The target is a helix-turn-helix type 11 domain-containing protein from Ligilactobacillus agilis, or possibly one domain of it.

Target sequence: MEEEFITILPATVRYNRDLKPNEKVLYSELLIKSYPLGYCEINNRELATSFHVTRQSISGWLSDLVRAGYIEIKVKITDPKLGRIERKIYPLVSAETRQALSKLYAEG

The site considered here spans helices, strands and the loops beside them. The binder is an antibody Fv, the paired variable domains of a heavy and a light chain.

Starting design: VH: QITLKESGPTLVKPTQTLTLTCSFSGFGSGVSGVSAGWIRQPPGKALEWLALIYSTDEKDHTTSLKTRLTISKDTSKNQVVLTMTNMDPVDTATYYCARANISAISQVVYFDIWGQGTTVTVSS VL: ELVLTQPPSVSAAPGQKVTISCSGSSSNLRYLGVSWYQQLPGTAPKLLIYDNNKRPSGIPDRFSGSKSGTSATLGITGLQTGDEADYYCGTDDDSSDDPVFGGGTELTVL

Predicted starting complex, target first:
Amino acid sequence: MEEEFITILPATVRYNRDLKPNEKVLYSELLIKSYPLGYCEINNRELATSFHVTRQSISGWLSDLVRAGYIEIKVKITDPKLGRIERKIYPLVSAETRQALSKLYAEG
Amino acid sequence: QITLKESGPTLVKPTQTLTLTCSFSGFGSGVSGVSAGWIRQPPGKALEWLALIYSTDEKDHTTSLKTRLTISKDTSKNQVVLTMTNMDPVDTATYYCARANISAISQVVYFDIWGQGTTVTVSS
Amino acid sequence: ELVLTQPPSVSAAPGQKVTISCSGSSSNLRYLGVSWYQQLPGTAPKLLIYDNNKRPSGIPDRFSGSKSGTSATLGITGLQTGDEADYYCGTDDDSSDDPVFGGGTELTVL
């Protein structure tokens, strides 16, 4: 069962006039990709392929979402002694949105 | 302190295969989760990226040399290994290994820790 | 294919400010993080700036980075004779995603 079949687009993002339409769609994709952990590790090339755009367009959309306060992106070494590099994208969600995602995940 | 050191032959003959190793020190569990690359610099010339191995073990090679390059990890020795076949005098350069990192939003690779470099001369 | 163009050389007197440009051959640099490297004579490159304007620990704040449009800039204030080096910008190629370096800029401190 594909958990990614259906997602949600919360009203606080849906009606934000400072975001481009594709940035709103990207946010909703990151929401479902991030459940249940609250983050995802999807890379920009994968997103570019899914949206049929350039990697540079994805970078611009992610930048706008960060600036608008809808996502956080962190790159860190998981264990300083191991030198691992990870990037995690954290959609910032309300409790209501999280509950709606939980229902979609359980039904899928 | 995390350090990198390149090792390998300083002189190879044309057509021979070059094998360089990059030893990582100061990494507690070794190189298994490390992203690393190889960059060369011919005498008096600019930096040229050659190959990259990611923490996921995915690999990329510069397009012009892809058929001649192999990059791998030897986790038992905490090393990243570069092999370059069919060496030619134009491949004379200083070869650097470096640890790779990525930028947060664009995922652009940058190299945050470099080895001292090893000079390889390709001559008859 | 993204080509990063840097001036071959720049010079300035001790104590002065200098800037080194890195121009992309396409608009793609607008959305890509840019890194800057210092290579002192006879030594390995050292990272000065990553992600356009961030300094690693140990890099003094007289080194700064910025990006506007298709051009990135390394700024160096309070020039010292020890800053005499080659400087390289870096990012990813826009089609292959391979790391790419600029051609380098030789800084002379006179």
């Amino acid at each position: 069962m594909e958990e990614e079949f259906i997602t949600i687009l919360p009203a606080t993002v849906r009606y934000n006039r400072d975001l481009k339409p594709n940035e709103k769609v990207l946010y909703s994709e990151l929401l479902i990709k991030s459940y249940p952990l609250g983050y995802c590790e999807i890379n920009n090339r994968e997103l570019a392929t899914s949206f049929h755009v350039t990697r540079q367009s994805i970078s611009g959309w992610l930048s706008d979402l960060v600036r608008a306060g809808y996502i956080e992106i962190k790159v860190k070494i998981t264990d300083p002694k191991l030198g691992r590099i990870e990037r995690k994208i954290y959609p910032l969600v309300s409790a209501e949105t999280r509950q709606a995602l939980s229902k979609l995940y359980a039904e899928g | 302190q995390i350090t990198l050191k390149e090792s390998g032959p300083t002189l190879v003959k044309p057509t021979q295969t070059l094998t360089l190793t990059c030893s990582f020190s100061g990494f507690g569990s070794g190189v298994s989760g490390v992203s690393a690359g190889w960059i060369r610099q011919p005498p008096g010339k600019a930096l040229e990226w050659l190959a990259l191995i990611y923490s996921t073990d995915e690999k990329d090679h510069t397009t012009s040399l892809k058929t001649r390059l192999t990059i791998s990890k030897d986790t038992s020795k905490n090393q990243v290994v570069l092999t370059m076949t069919n060496m030619d005098p134009v491949d004379t350069a200083t070869y650097y290994c470096a640890r790779a990192n990525i930028s947060a939003i664009s995922q652009v690779v940058y190299f945050d820790i470099w080895g001292q470099g090893t000079t390889v001369t390709v001559s008859s | 294919e993204l080509v990063l163009t840097q001036p071959p050389s720049v010079s300035a007197a001790p104590g002065q400010k200098v800037t080194i440009s890195c121009s992309g051959s396409s608009s793609n640099l607008r959305y890509l993080g840019v890194s800057w490297y210092q290579q002192l004579p006879g030594t390995a490159p050292k990272l000065l700036i990553y992600d356009n304007n961030k300094r690693p620990s140990g890099i003094p704040d007289r080194f700064s980075g910025s990006k506007s449009g298709t051009s990135a800039t390394l700024g160096i204030t309070g020039l010292q004779t020890g800053d005499e080096a080659d400087y390289y910008c870096g990012t990813d190629d826009d089609s292959s995603d391979d790391p790419v370096f600029g051609g380098g800029t030789e800084l002379t401190v006179l």

Binder residues carry H: for the heavy chain or L: for the light chain, and target residues have no prefix. Numbering is sequential along each chain and follows no antibody scheme. Every structure and outcome here is computed, not measured.

Each mutant is built on and compared with the template, meaning the best design so far. At first this is the starting design, which cannot be placed on the target with confidence.

## Mutant 1: H:I102V and L:D94T

Q: H:I102V shortens a side chain in CDR-H3, and L:D94T removes a charge from CDR-L3. Neither original residue has contacts we can trust. How does binding shift, if at all?

A: It is predicted to shift downward, so the template stays. The mutant has no reliable placement either, and the effects of the two changes cannot be separated.

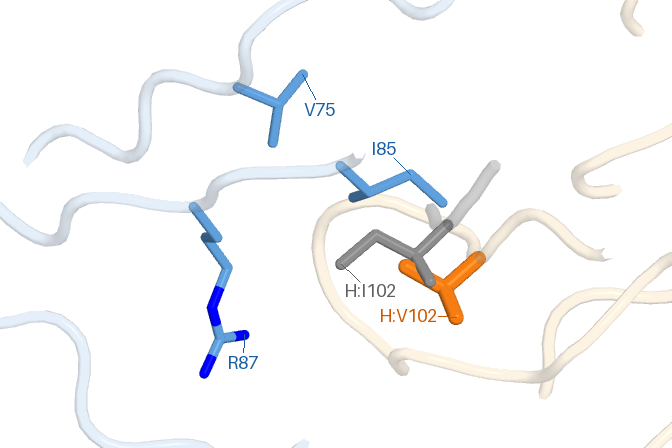
H:I102V is shown with the old side chain in gray, the new one in orange, and target residues V75, I85 and R87 in blue. These views use one predicted model apiece and draw its polar contacts as dashes; the discussion ignores those that don't recur across predictions.

## Mutant 2: H:V34N

Q: H:V34N puts a polar amide in place of a CDR-H1 valine whose contacts are unknown. Does it compromise binding?

A: Yes, predicted binding is weaker, and the valine stays. Neither design docks convincingly, so contacts cannot explain the loss.

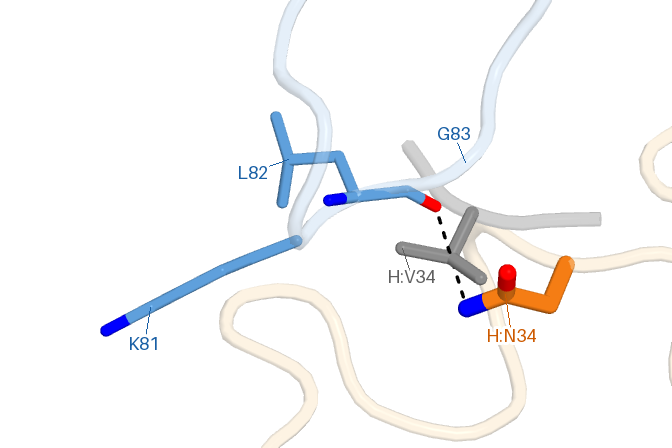
H:V34N is shown with target residues K81, L82 and G83.

## Mutant 3: H:F27I and H:Q107R

Q: H:F27I removes an aromatic ring from CDR-H1, and H:Q107R adds a positive charge to CDR-H3. What the old residues touch is uncertain. Can I order this mutant without worrying about losing binding?

A: No, binding is expected to drop, and neither change is kept. The complex remains unresolved, and either change could be responsible.

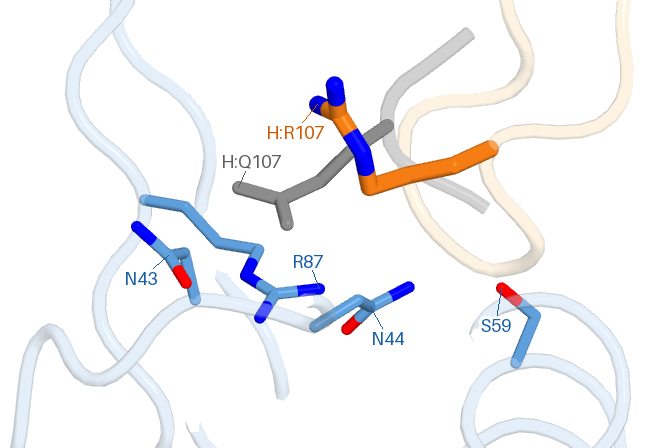
H:Q107R is shown with target residues N43, N44, S59 and R87.

## Mutant 4: H:Q107D

Q: H:Q107D makes the same glutamine shorter and negatively charged. What is the impact on binding strength?

A: Computed binding strength decreases, so the glutamine stays. There are again no dependable contacts to read, though the position may prefer a longer, neutral side chain to aspartate.

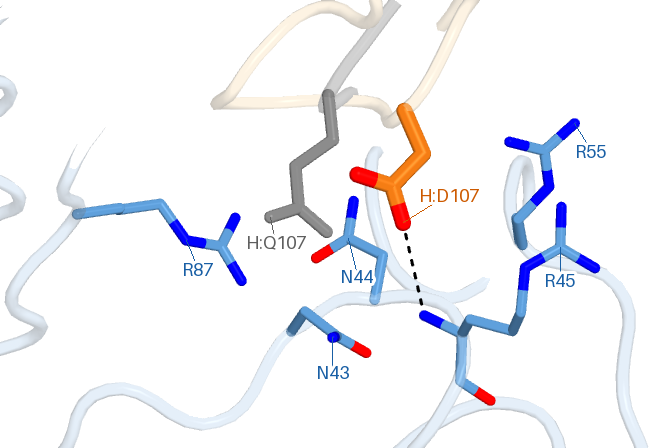
H:Q107D is shown with target residues N43, N44, R45, R55 and R87.

## Mutant 5: L:L32F

Q: Imagine a version that differs from the template only by L:L32F, which replaces a CDR-L1 leucine with no established contacts. How would its affinity compare?

A: Its predicted affinity is far higher, and it becomes the template. The binder now takes a well-defined position, with L:F32 lying against R55 and Q56. A broad, flat ring probably covers these long helix side chains better than leucine does.

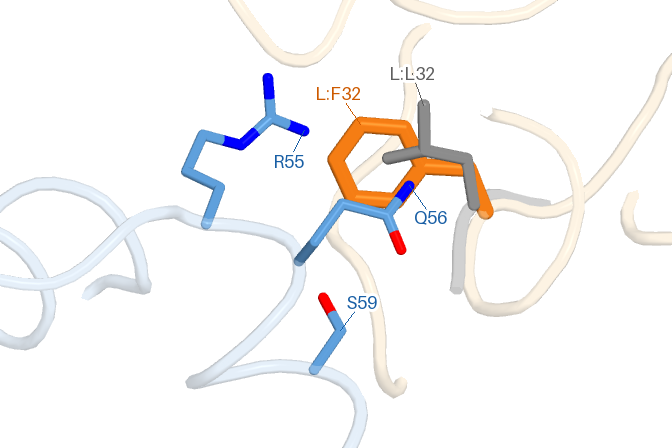
L:L32F is shown with target residues R55, Q56 and S59.

## Mutant 6: H:N101V

Q: H:N101 in CDR-H3 rests against I85, on a target strand. If I introduce H:N101V, what happens to binding?

A: Predicted binding decreases sharply, and the asparagine stays. The mutant can no longer be placed reliably. Valine looks like a natural partner for isoleucine, but the asparagine may help shape the loop in a way a branched, nonpolar residue cannot.

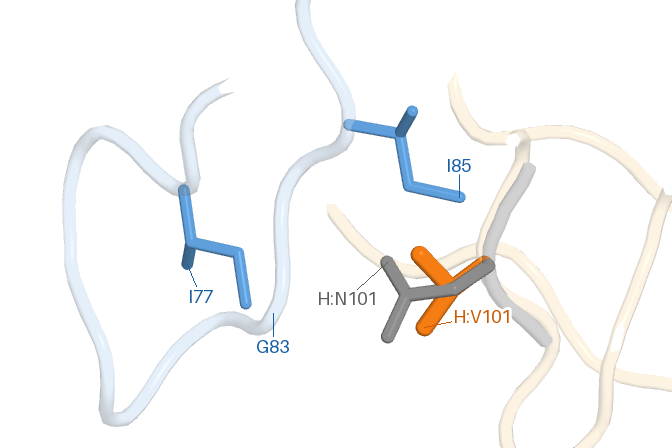
H:N101V is laid onto the template's pose, with target residues I77, G83 and I85.

## Mutant 7: H:S35D and H:Y54W

Q: H:S35 in CDR-H1 grazes I85, while H:Y54 in CDR-H2 hydrogen-bonds to R45. How does binding shift, if at all, with H:S35D and H:Y54W?

A: It shifts upward in the prediction, and both changes enter the template. H:D35 presses against I85 and hydrogen-bonds to its backbone. H:W54 gives up the bond to R45 and only brushes I85. Elsewhere, L:D94 gains a hydrogen bond to the R55 backbone. The new bonds may outweigh the lost one, but neither change can take the credit alone.

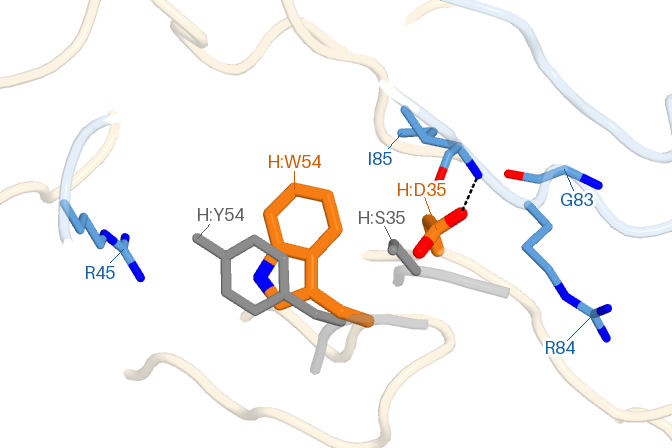
H:S35D and H:Y54W are shown with target residues R45, G83, R84 and I85.

## Mutant 8: H:S106T

Q: H:S106 in CDR-H3 makes a backbone hydrogen bond to R55. Does H:S106T, which adds a methyl group, compromise binding?

A: Yes, severely, according to the prediction, so the serine stays. The docking becomes uncertain. Threonine keeps the hydroxyl, but its branch may crowd the interface or bend the backbone away from its partner.

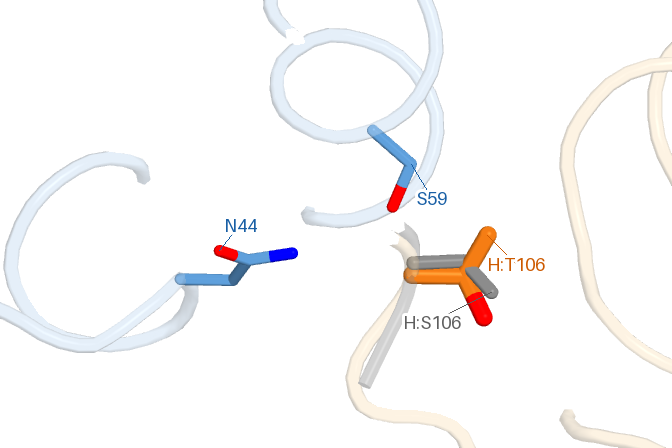
H:S106T is shown with target residues N44 and S59.

## Mutant 9: H:G26E and L:D97Q

Q: H:G26 in CDR-H1 just reaches K81, and L:D97 in CDR-L3 forms salt bridges with R45 and R55. Can I order H:G26E with L:D97Q without losing binding?

A: Predicted binding holds about steady, and the template is unchanged. H:E26 only skims K81 and L82. L:Q97 loses the salt bridges but lies against R45 and hydrogen-bonds to R55, which may compensate. Other contacts rearrange: H:I105 gains V66, L:S27 alters its bond to Q56, and L:Y31 loses its bond to Q56 and its packing against S59.

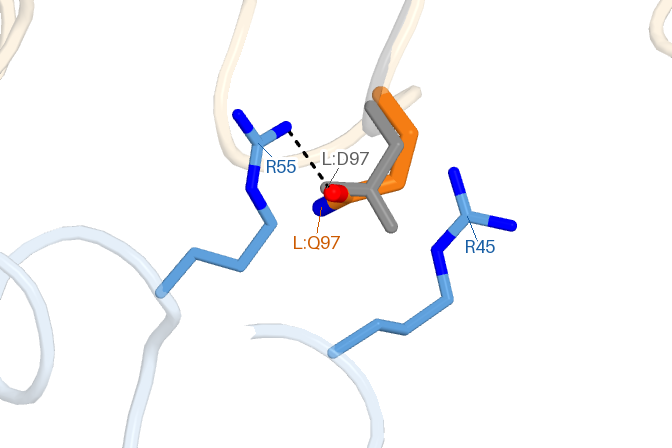
L:D97Q is shown with target residues R45 and R55.

## Mutant 10: L:R30Y and L:Y31Q

Q: In CDR-L1, L:R30 makes glancing contact with Q56. L:Y31 covers Q56, S59 and G60, and its backbone hydrogen-bonds to Q56. What is the impact of L:R30Y with L:Y31Q on binding strength?

A: Modelled binding strength decreases greatly, and both changes are dropped. No dependable placement remains. Glycine leaves a flat patch on a helix that suits a ring, so losing L:Y31 is the likelier cause, though this pair cannot prove it.

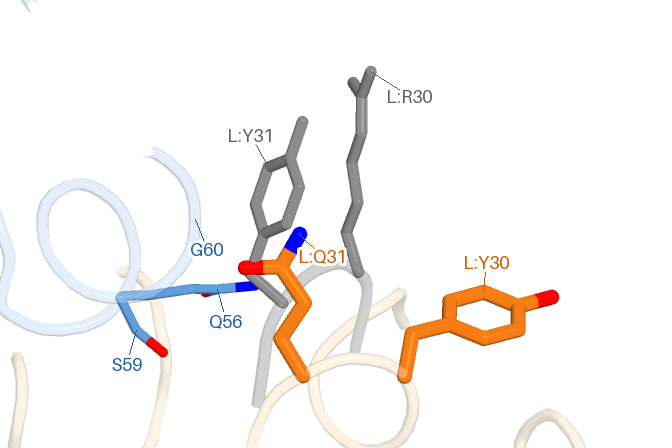
L:R30Y and L:Y31Q are shown with target residues Q56, S59 and G60.

## Mutant 11: H:W54L

Q: H:W54 has only a light contact with I85. Imagine the template with H:W54L alone. How would its affinity compare?

A: Its predicted affinity is lower, so the tryptophan stays. Leucine makes no consistent target contact, and packing is lost between H:I102 and I85, L:F32 and S59, and L:D92 and R55. A large aromatic here may brace the neighbouring loops.

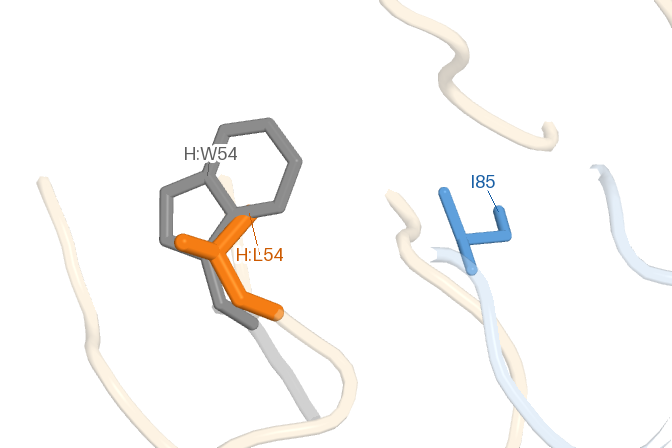
H:W54L is shown with target residue I85.

## Mutant 12: L:F32S

Q: In the current template, L:F32 sits against R55, Q56 and S59. If I introduce L:F32S, what happens to binding?

A: Computed binding falls steeply, and the phenylalanine stays. As with leucine, the binder has no trustworthy position on the target. Both results suggest that this stretch of helix needs the broad surface a ring provides.

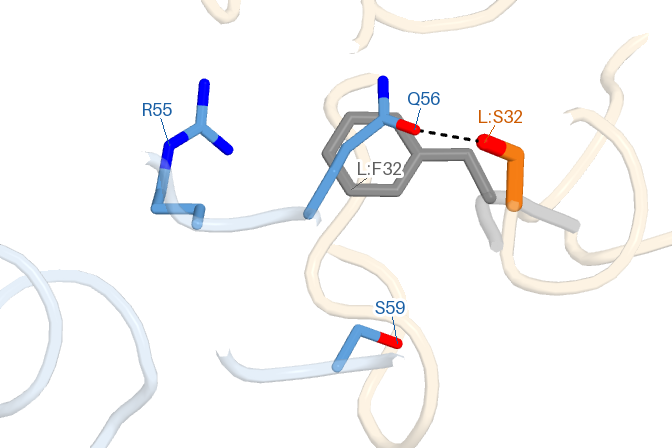
L:F32S is shown with target residues R55, Q56 and S59.

## Mutant 13: H:I105Y

Q: H:I105 in CDR-H3 nestles against L62 and S63 while its backbone hydrogen-bonds to N44. How does binding shift, if at all, with H:I105Y?

A: It is predicted to shift far downward, so the isoleucine stays. H:Y105 keeps the N44 bond and adds a backbone bond to R87, and H:D35 gains a salt bridge with R84. However, the ring meets I73 instead of L62 and S63, while H:I102 loses I85 and L:F32 loses S59. Tyrosine is probably too large for the spot on the helix, and the added polar contacts do not appear to repay the lost fit.

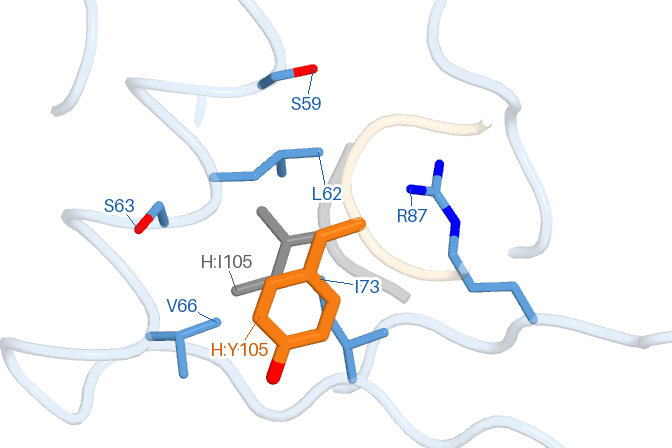
H:I105Y is shown with target residues S59, L62, S63, V66, I73 and R87.

## Mutant 14: H:S103D

Q: H:S103 in CDR-H3 makes marginal contact with V75. Does H:S103D compromise binding?

A: No, it is a predicted improvement and joins the template. H:D103 still only grazes V75. Elsewhere, L:D97 gains packing against R45, and H:Q107 loses a backbone hydrogen bond to R55. These contacts do not clearly explain the gain, although a negative charge may suit so arginine-rich a site.

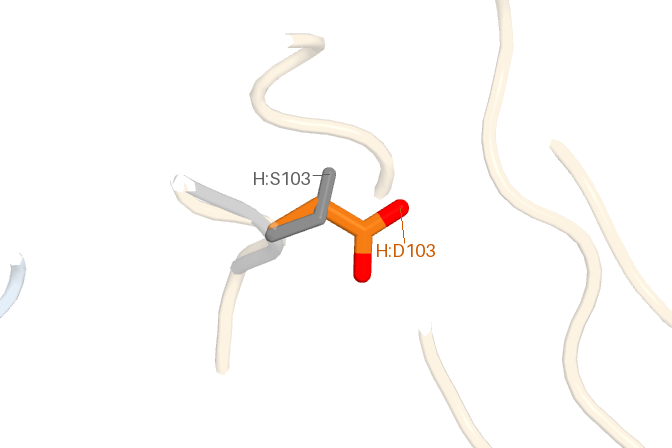
H:S103D is shown with no target residue close enough to be drawn.

## What the predictions favor

The best design of the series is mutant 14, which carries L:L32F, H:S35D, H:Y54W and H:S103D. It ranks far above the start and has a confidently predicted interface.

Final design: VH: QITLKESGPTLVKPTQTLTLTCSFSGFGSGVSGVDAGWIRQPPGKALEWLALIWSTDEKDHTTSLKTRLTISKDTSKNQVVLTMTNMDPVDTATYYCARANIDAISQVVYFDIWGQGTTVTVSS VL: ELVLTQPPSVSAAPGQKVTISCSGSSSNLRYFGVSWYQQLPGTAPKLLIYDNNKRPSGIPDRFSGSKSGTSATLGITGLQTGDEADYYCGTDDDSSDDPVFGGGTELTVL

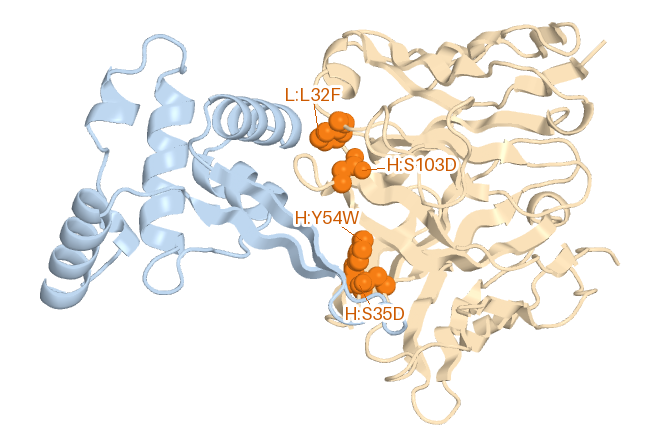
The whole final complex is shown with the target in pale blue, the binder in pale orange, and the side chains that differ from the start as orange spheres.

Along the target helix from R55 to S63, the predictions favor aromatic rings at L:31 and L:32 and a medium-sized aliphatic side chain at H:105. Phenylalanine at L:32 has the clearest support, since both leucine and serine fare far worse.

CDR-H3 holds N44, R55 and R87 through backbone hydrogen bonds from H:A104, H:I105 and H:S106, so its shape probably matters as much as its side chains. The favored loop keeps asparagine at H:101, a small serine at H:106 and glutamine at H:107, with aspartate at H:103.

Acidic residues meet the target's arginines: H:E58, H:D60 and L:D97 pair with R45, and L:D92 and L:D97 with R55. Glutamine at L:97 appears tolerated, at least alongside H:G26E. Toward the target's strands and their connecting loop, H:D35 bonds to the I85 backbone and H:F27 covers K81 and L82. Tryptophan is preferred to leucine at H:54 despite little direct contact.

The predictions argue against shrinking the rings at L:32 and H:54, placing branched residues at H:101 or H:106, and enlarging H:105 to tyrosine, even when that brings extra hydrogen bonds.